Interface mutations in a minibinder against a helix-turn-helix protein

The starting design is a 92-residue minibinder that lays its second and third helices and the following loop against a helix-turn-helix protein from Bacillota.

Target sequence: MAYYPRLRDMREDHDLTQQKLAEYLGMPQPQYFRYEQGLRDIPTDILIQLAKLYNTTTDYLLGLTDDPVIPKRPRGASRTPPPTNTRLYK

Starting design: HLSPLERARLIAAKIESANWGPTPEILQRNLIIVSELYELLEENATPEEFAEADKIMFQLNFDDLAAVERNRELMEEIRDRFLRAVIARLAQ

Structure prediction before any mutation:
Amino acid sequence: MAYYPRLRDMREDHDLTQQKLAEYLGMPQPQYFRYEQGLRDIPTDILIQLAKLYNTTTDYLLGLTDDPVIPKRPRGASRTPPPTNTRLYK
Amino acid sequence: HLSPLERARLIAAKIESANWGPTPEILQRNLIIVSELYELLEENATPEEFAEADKIMFQLNFDDLAAVERNRELMEEIRDRFLRAVIARLAQ
């Protein structure tokens, strides 16, 4: 299983605990923990949600680039929605 | 190369002997135990058992030093209601 240290770095940079991030993602903390630790491969839909939450790219989170900035061209119909789980804000 | 039964028994022993104290290092080690338990139940519990255990696991907070006793109680509930049932079935 691959380890992606930017997942932890970005979470900590945004002052989120694992529990609060897991709650936002709709999973228990132990489930999120195994993805962040590289004990299980992170599902693509979770990775996309994290990129949207952090306003960055999946390539940056995966370490494929050092540039966190989203390209200037529109992302098609995609938008970064507000968090849909109020547990993230408490 | 542990069988599911051997894994389940090892996890039960780790829960029984766990230090549930509040240091970051202890909380990290306990998260490893709980993630192993989550995986075991996902693979070996019935869908109904896993859904119930999953609801209890949503109440865990290993980032909150004040939640140590609550986390221990929740983990003992999961052990008693679900892990022991899985062990009993695997041992048949």

Helix 2 covers the target's P30 and F33 and forms salt bridges with its R34 and R40. Helix 3 rests on target residues G26 to P28, and the binder's loop reaches target T17, Q18, Q19 and Q29. All structures and binding outcomes here are computational estimates, and none has been measured.

1. Q: How does the starting design respond to I32R and F62I? A: It becomes a far poorer predicted binder. Binder I32 originally touches target F33, while F62 meets target Q29 through packing and a backbone hydrogen bond. Placing a charge in a nonpolar contact may hurt, but the variant has no reliable pose to confirm this.

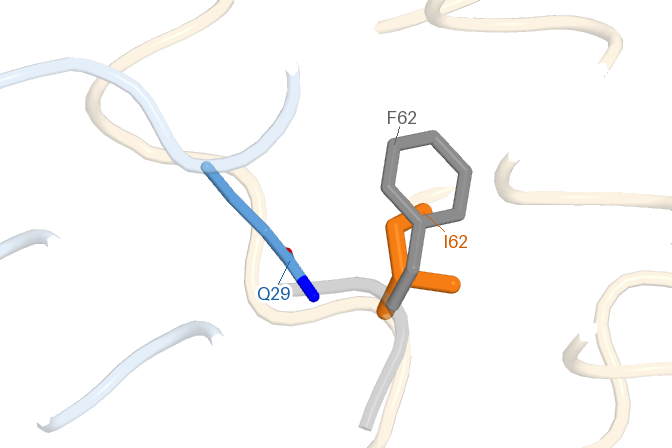
F62I beside target Q29, with the old side chain gray, the new one orange and the target blue. In every panel, a dashed line is a polar contact in that particular model; a bond that most other predictions lack is treated as absent in the text.

2. Q: What do F58I and D63P do? A: The pair is predicted to be very damaging. Binder F58 covers target G26, M27 and P28, and D63 hydrogen-bonds to target Q29 and the backbone of Q18 and Q19. Proline's side chain cannot supply those bonds, a plausible cost.

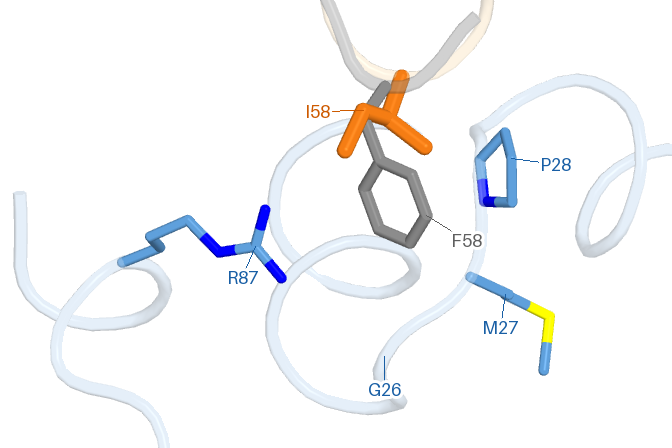
F58I overlaid on the earlier pose, near target G26, M27 and P28.

3. Q: How do V34L and S35I fare? A: They come out far behind in the prediction. Binder V34 sits against target P30, and S35 grazes target P30, F33 and L39. Enlarging both may hold helix 2 away from that surface.

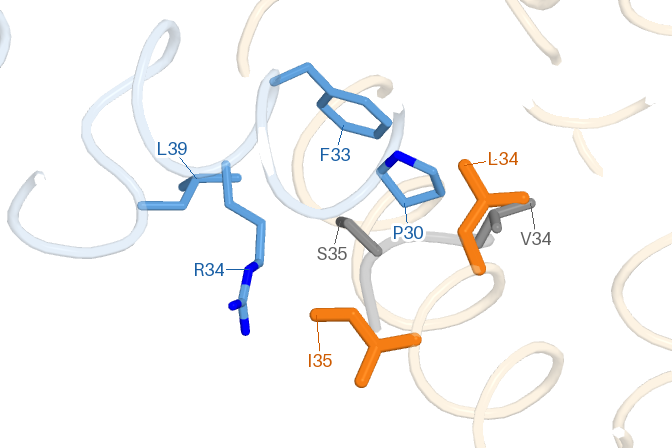
V34L and S35I with target P30, F33, R34 and L39.

4. Q: What follows from E39K with N61S? A: A much weaker binder is expected. Lysine reverses the charge that pairs binder E39 with target R40, possibly causing repulsion, while serine shortens the loop residue touching target Q19.

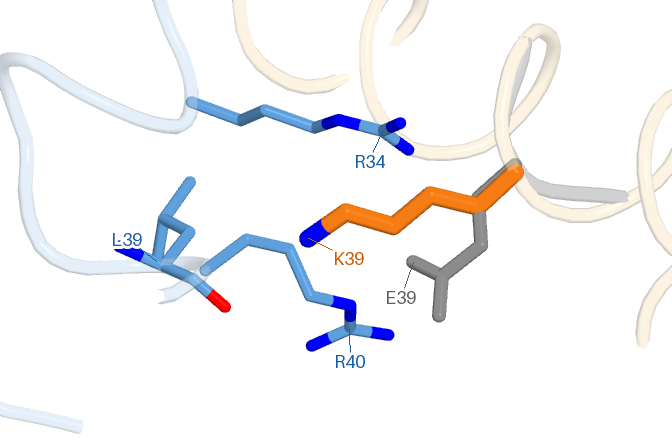
E39K overlaid on the earlier pose, near target R34 and R40.

5. Q: What about L31V with E39A? A: This is predicted to be very harmful. Valine may not span target Q29 and F33 as binder L31 does, and alanine cannot form the salt bridge to target R40.

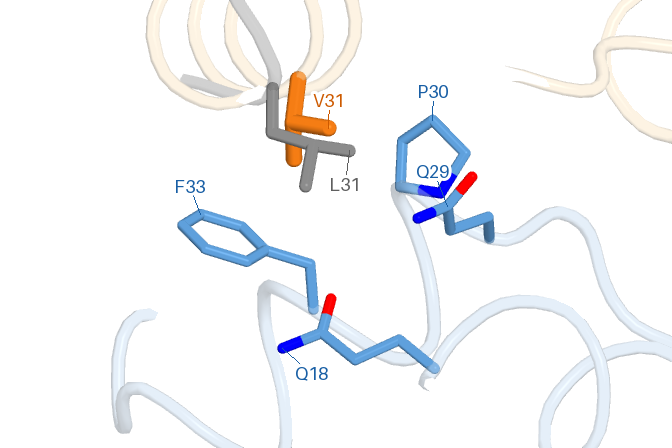
L31V with target Q18, Q29, P30 and F33.

6. Q: How does the design take F58T and N61T? A: It falls far behind in the prediction. Threonine offers much less nonpolar surface than the phenylalanine lying across target G26 to P28. Its branching could also disturb the binder loop beside target Q19.

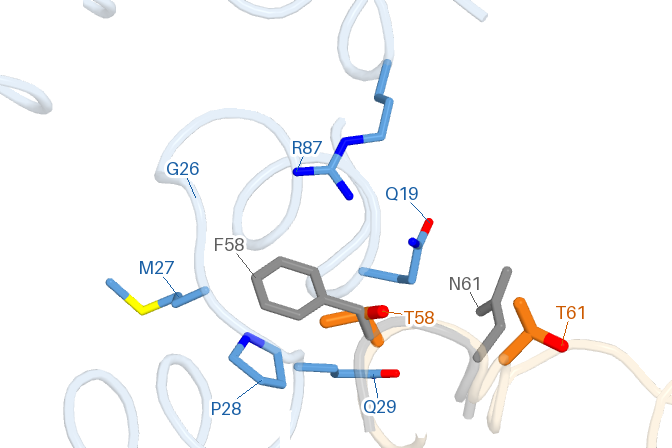
F58T and N61T overlaid on the earlier pose, near target Q19 and G26 to Q29.

7. Q: Where do E42K and F58L lead? A: The variant is a far poorer predicted binder. Binder E42 starts in a salt bridge with target R34, which lysine would tend to repel. Leucine also removes the ring over target P28, and the two effects cannot be separated.

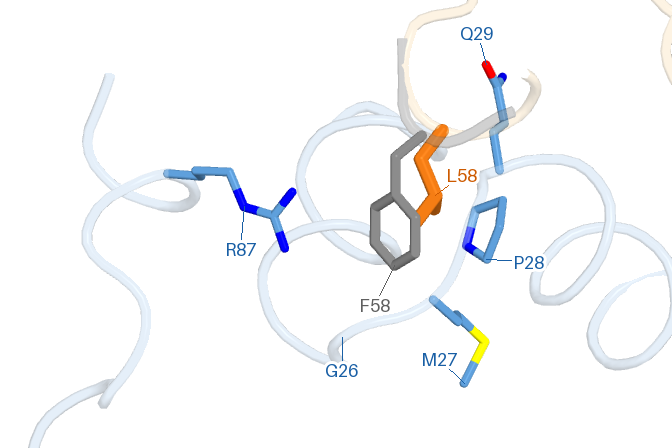
F58L overlaid on the earlier pose, near target G26 to Q29.

8. Q: What is the effect of I32W and Y38S? A: Binding is expected to be much weaker. Binder Y38 lies against target P28, Q31 and R34 and hydrogen-bonds to Q31. Serine is probably too short for either job, and tryptophan may crowd target F33.

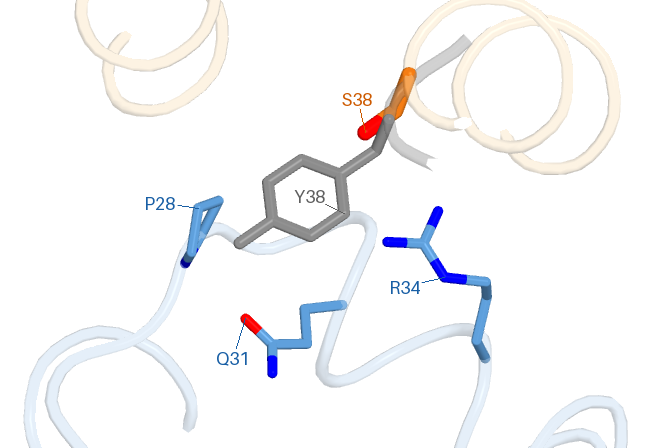
Y38S with target P28, Q31 and R34.

9. Q: How do L31A and I32V compare with the best design so far? A: They come out behind in the prediction, though less severely than the earlier variants. Both original side chains touch target F33, so trimming them probably leaves its ring less well covered.

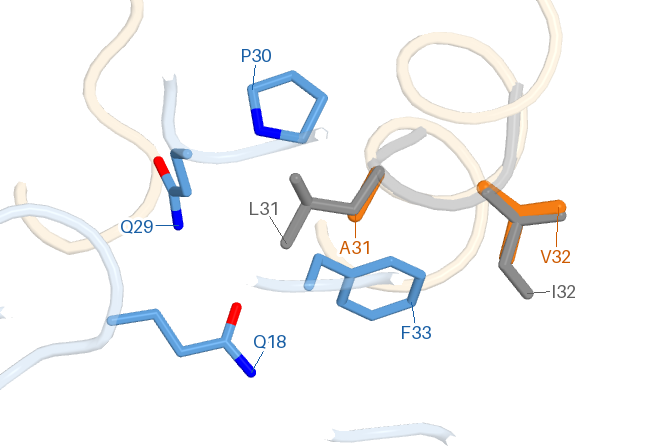
L31A and I32V overlaid on the earlier pose, near target Q29, P30 and F33.

10. Q: What happens with Y38D and F58L? A: They are predicted to be highly damaging. Both binder rings that meet target P28 disappear, along with the tyrosine's hydrogen bond to target Q31. Aromatic rings often pack well against proline, a role aspartate is unlikely to fill.

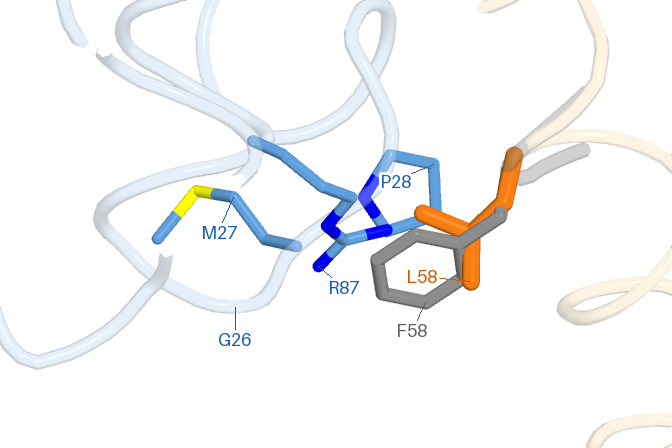
F58L overlaid on the earlier pose, near target G26, M27 and P28.

11. Q: How do I32V and N61Q turn out? A: They give a much poorer predicted binder. The residue against target F33 loses one carbon, and the one against target Q19 gains one. The original contacts do not explain so large an effect.

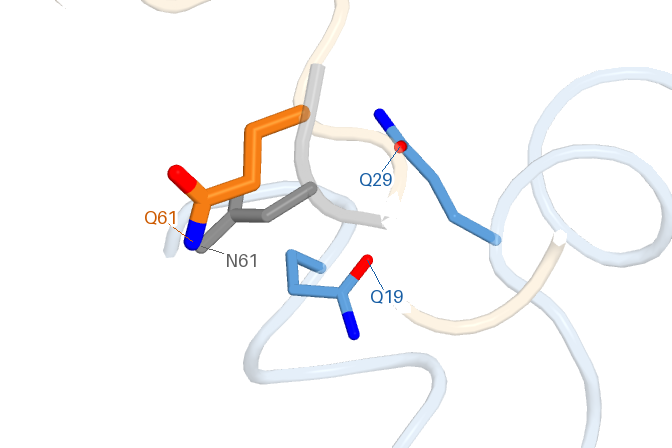
N61Q with target Q19 and Q29.

12. Q: What comes of S35W with E39N? A: The prediction puts it far behind. Tryptophan may not fit where serine skims target P30 and F33, and neutral asparagine gives up the charge pairing with target R40.

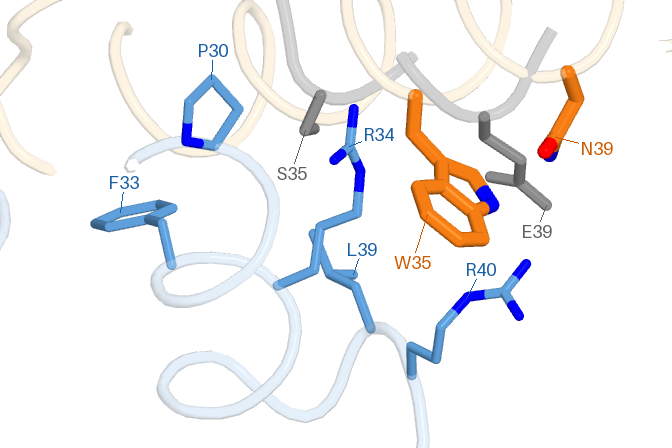
S35W and E39N with target P30, F33, R34, L39 and R40.

13. Q: What do the loop mutations N61E and D63L bring? A: A far weaker binder is expected. Leucine resembles aspartate in shape but cannot accept hydrogen bonds from the target backbone at Q18 and Q19. That loss may matter, as may the new charge beside target Q19.

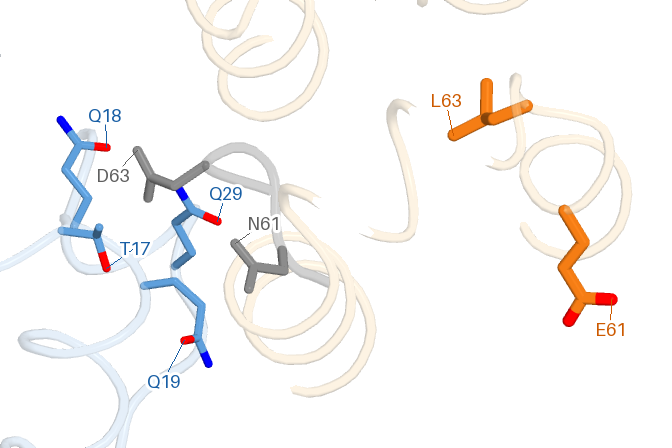
N61E and D63L overlaid on the earlier pose, near target T17, Q18, Q19 and Q29.

14. Q: And S35K with E42Q? A: These are predicted to be very harmful. Lysine brings length and positive charge near target F33 and R34, while glutamine cannot keep the salt bridge to R34. Like all the preceding variants, this one cannot be placed reliably on the target, so the explanations are inferences from the starting design, which remains the best design so far.

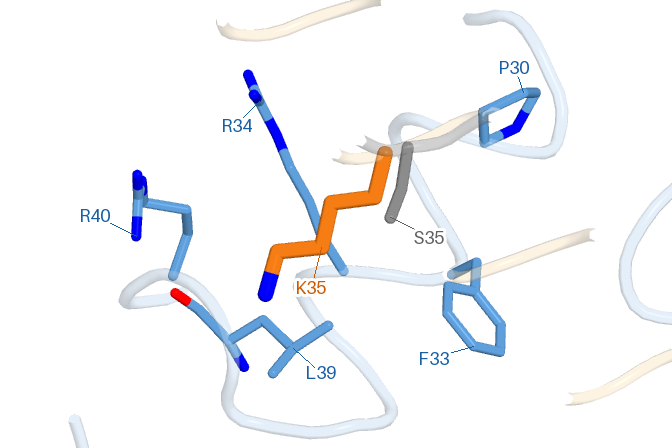
S35K overlaid on the earlier pose, near target P30, F33, R34 and R40.

15. Q: How do L31I and V34A fare? A: The variant is a far better predicted binder, and both mutations are carried forward. Binder I31 keeps the contacts with target Q29 and F33, and A34 still touches target P30. Binder S35 and L60 now also press against that proline, suggesting that alanine lets the surfaces settle closer, although neither mutation is tested alone.

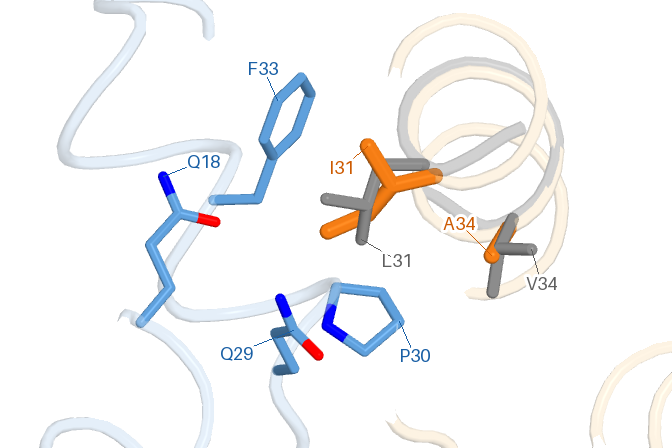
L31I and V34A with target Q18, Q29, P30 and F33.

16. Q: What do N61E and F62I do to this new design? A: They are predicted to be very damaging and are dropped. Binder N61 and F62 meet target Q19 and Q29, respectively. Isoleucine branches near the backbone and might distort the main-chain hydrogen bond to Q29, but no dependable pose is available to check.

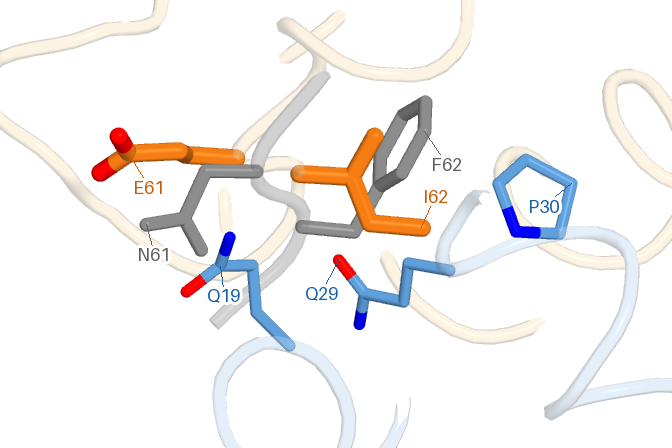
N61E and F62I overlaid on the earlier pose, near target Q19, Q29 and P30.

17. Q: What follows from I31L with F58M? A: The variant comes out ahead in the prediction and becomes the best design so far. The restored binder L31 touches target P30 as well as Q29 and F33, while M58 retains the contacts with target G26, M27 and P28. Flexible, unbranched methionine may follow this loop better than isoleucine, threonine or leucine, though each was tried with a second mutation. Isoleucine at binder position 31 proves dispensable, which points toward A34 as the source of the earlier gain.

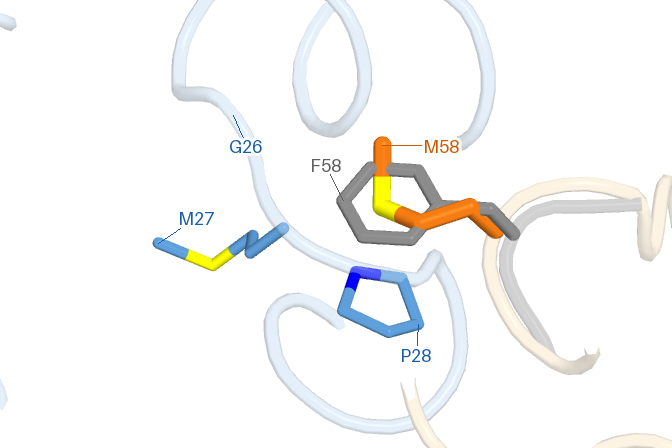
F58M with target G26, M27 and P28.

18. Q: What about A34I with E42W? A: A much weaker binder is expected, and neither mutation is kept. The pose is uncertain, but isoleucine adds bulk against target P30, echoing V34L. Binder E42 by now only brushes target R40, so crowding at position 34 is a plausible cause, though tryptophan may contribute.

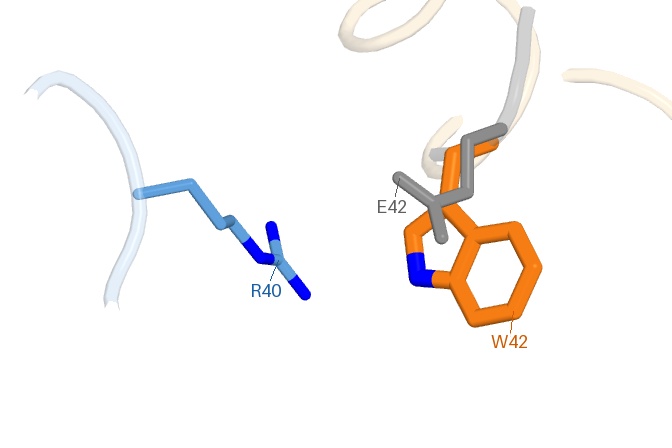
E42W overlaid on the earlier pose, near target R40.

The best design overall is variant 17, a far better predicted binder than the start, with a confidently modelled interface. Its net mutations are V34A and F58M.

Final design: HLSPLERARLIAAKIESANWGPTPEILQRNLIIASELYELLEENATPEEFAEADKIMMQLNFDDLAAVERNRELMEEIRDRFLRAVIARLAQ

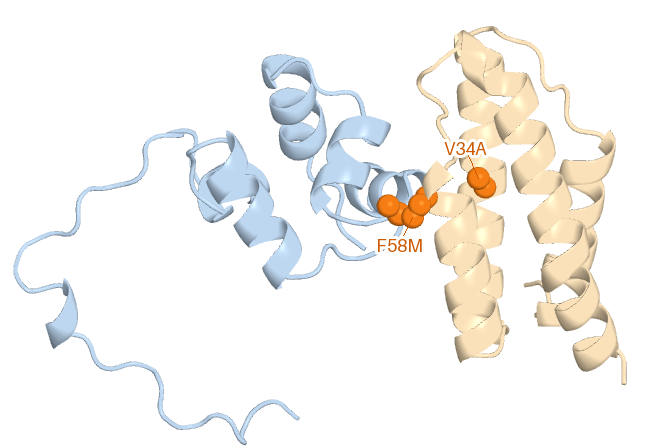
The final complex, with the target pale blue, the binder pale orange and the V34A and F58M side chains as orange spheres.

The predictions favor a close, largely nonpolar fit around target P28, P30 and F33. On binder helix 2, that means leucine or isoleucine at 31, isoleucine at 32, small residues at 34 and 35, and tyrosine at 38 to cover target P28 and hydrogen-bond to target Q31. An acidic residue at binder position 39 suits the target's arginines, pairing with R34 in the final model.

On helix 3, binder D54, M57 and M58 gather around target P28. In the binder loop, the predictions favor keeping L60 against target P30, N61 against Q19, F62 against Q29, and D63 hydrogen-bonded to the target backbone. They disfavor bulk at binder positions 34 and 35, positive charge facing the target's arginines, trimming the side chains at 31, 32 and 38, and replacing residues 61 to 63. Because the mutations come in pairs, each preference at a single position remains an inference.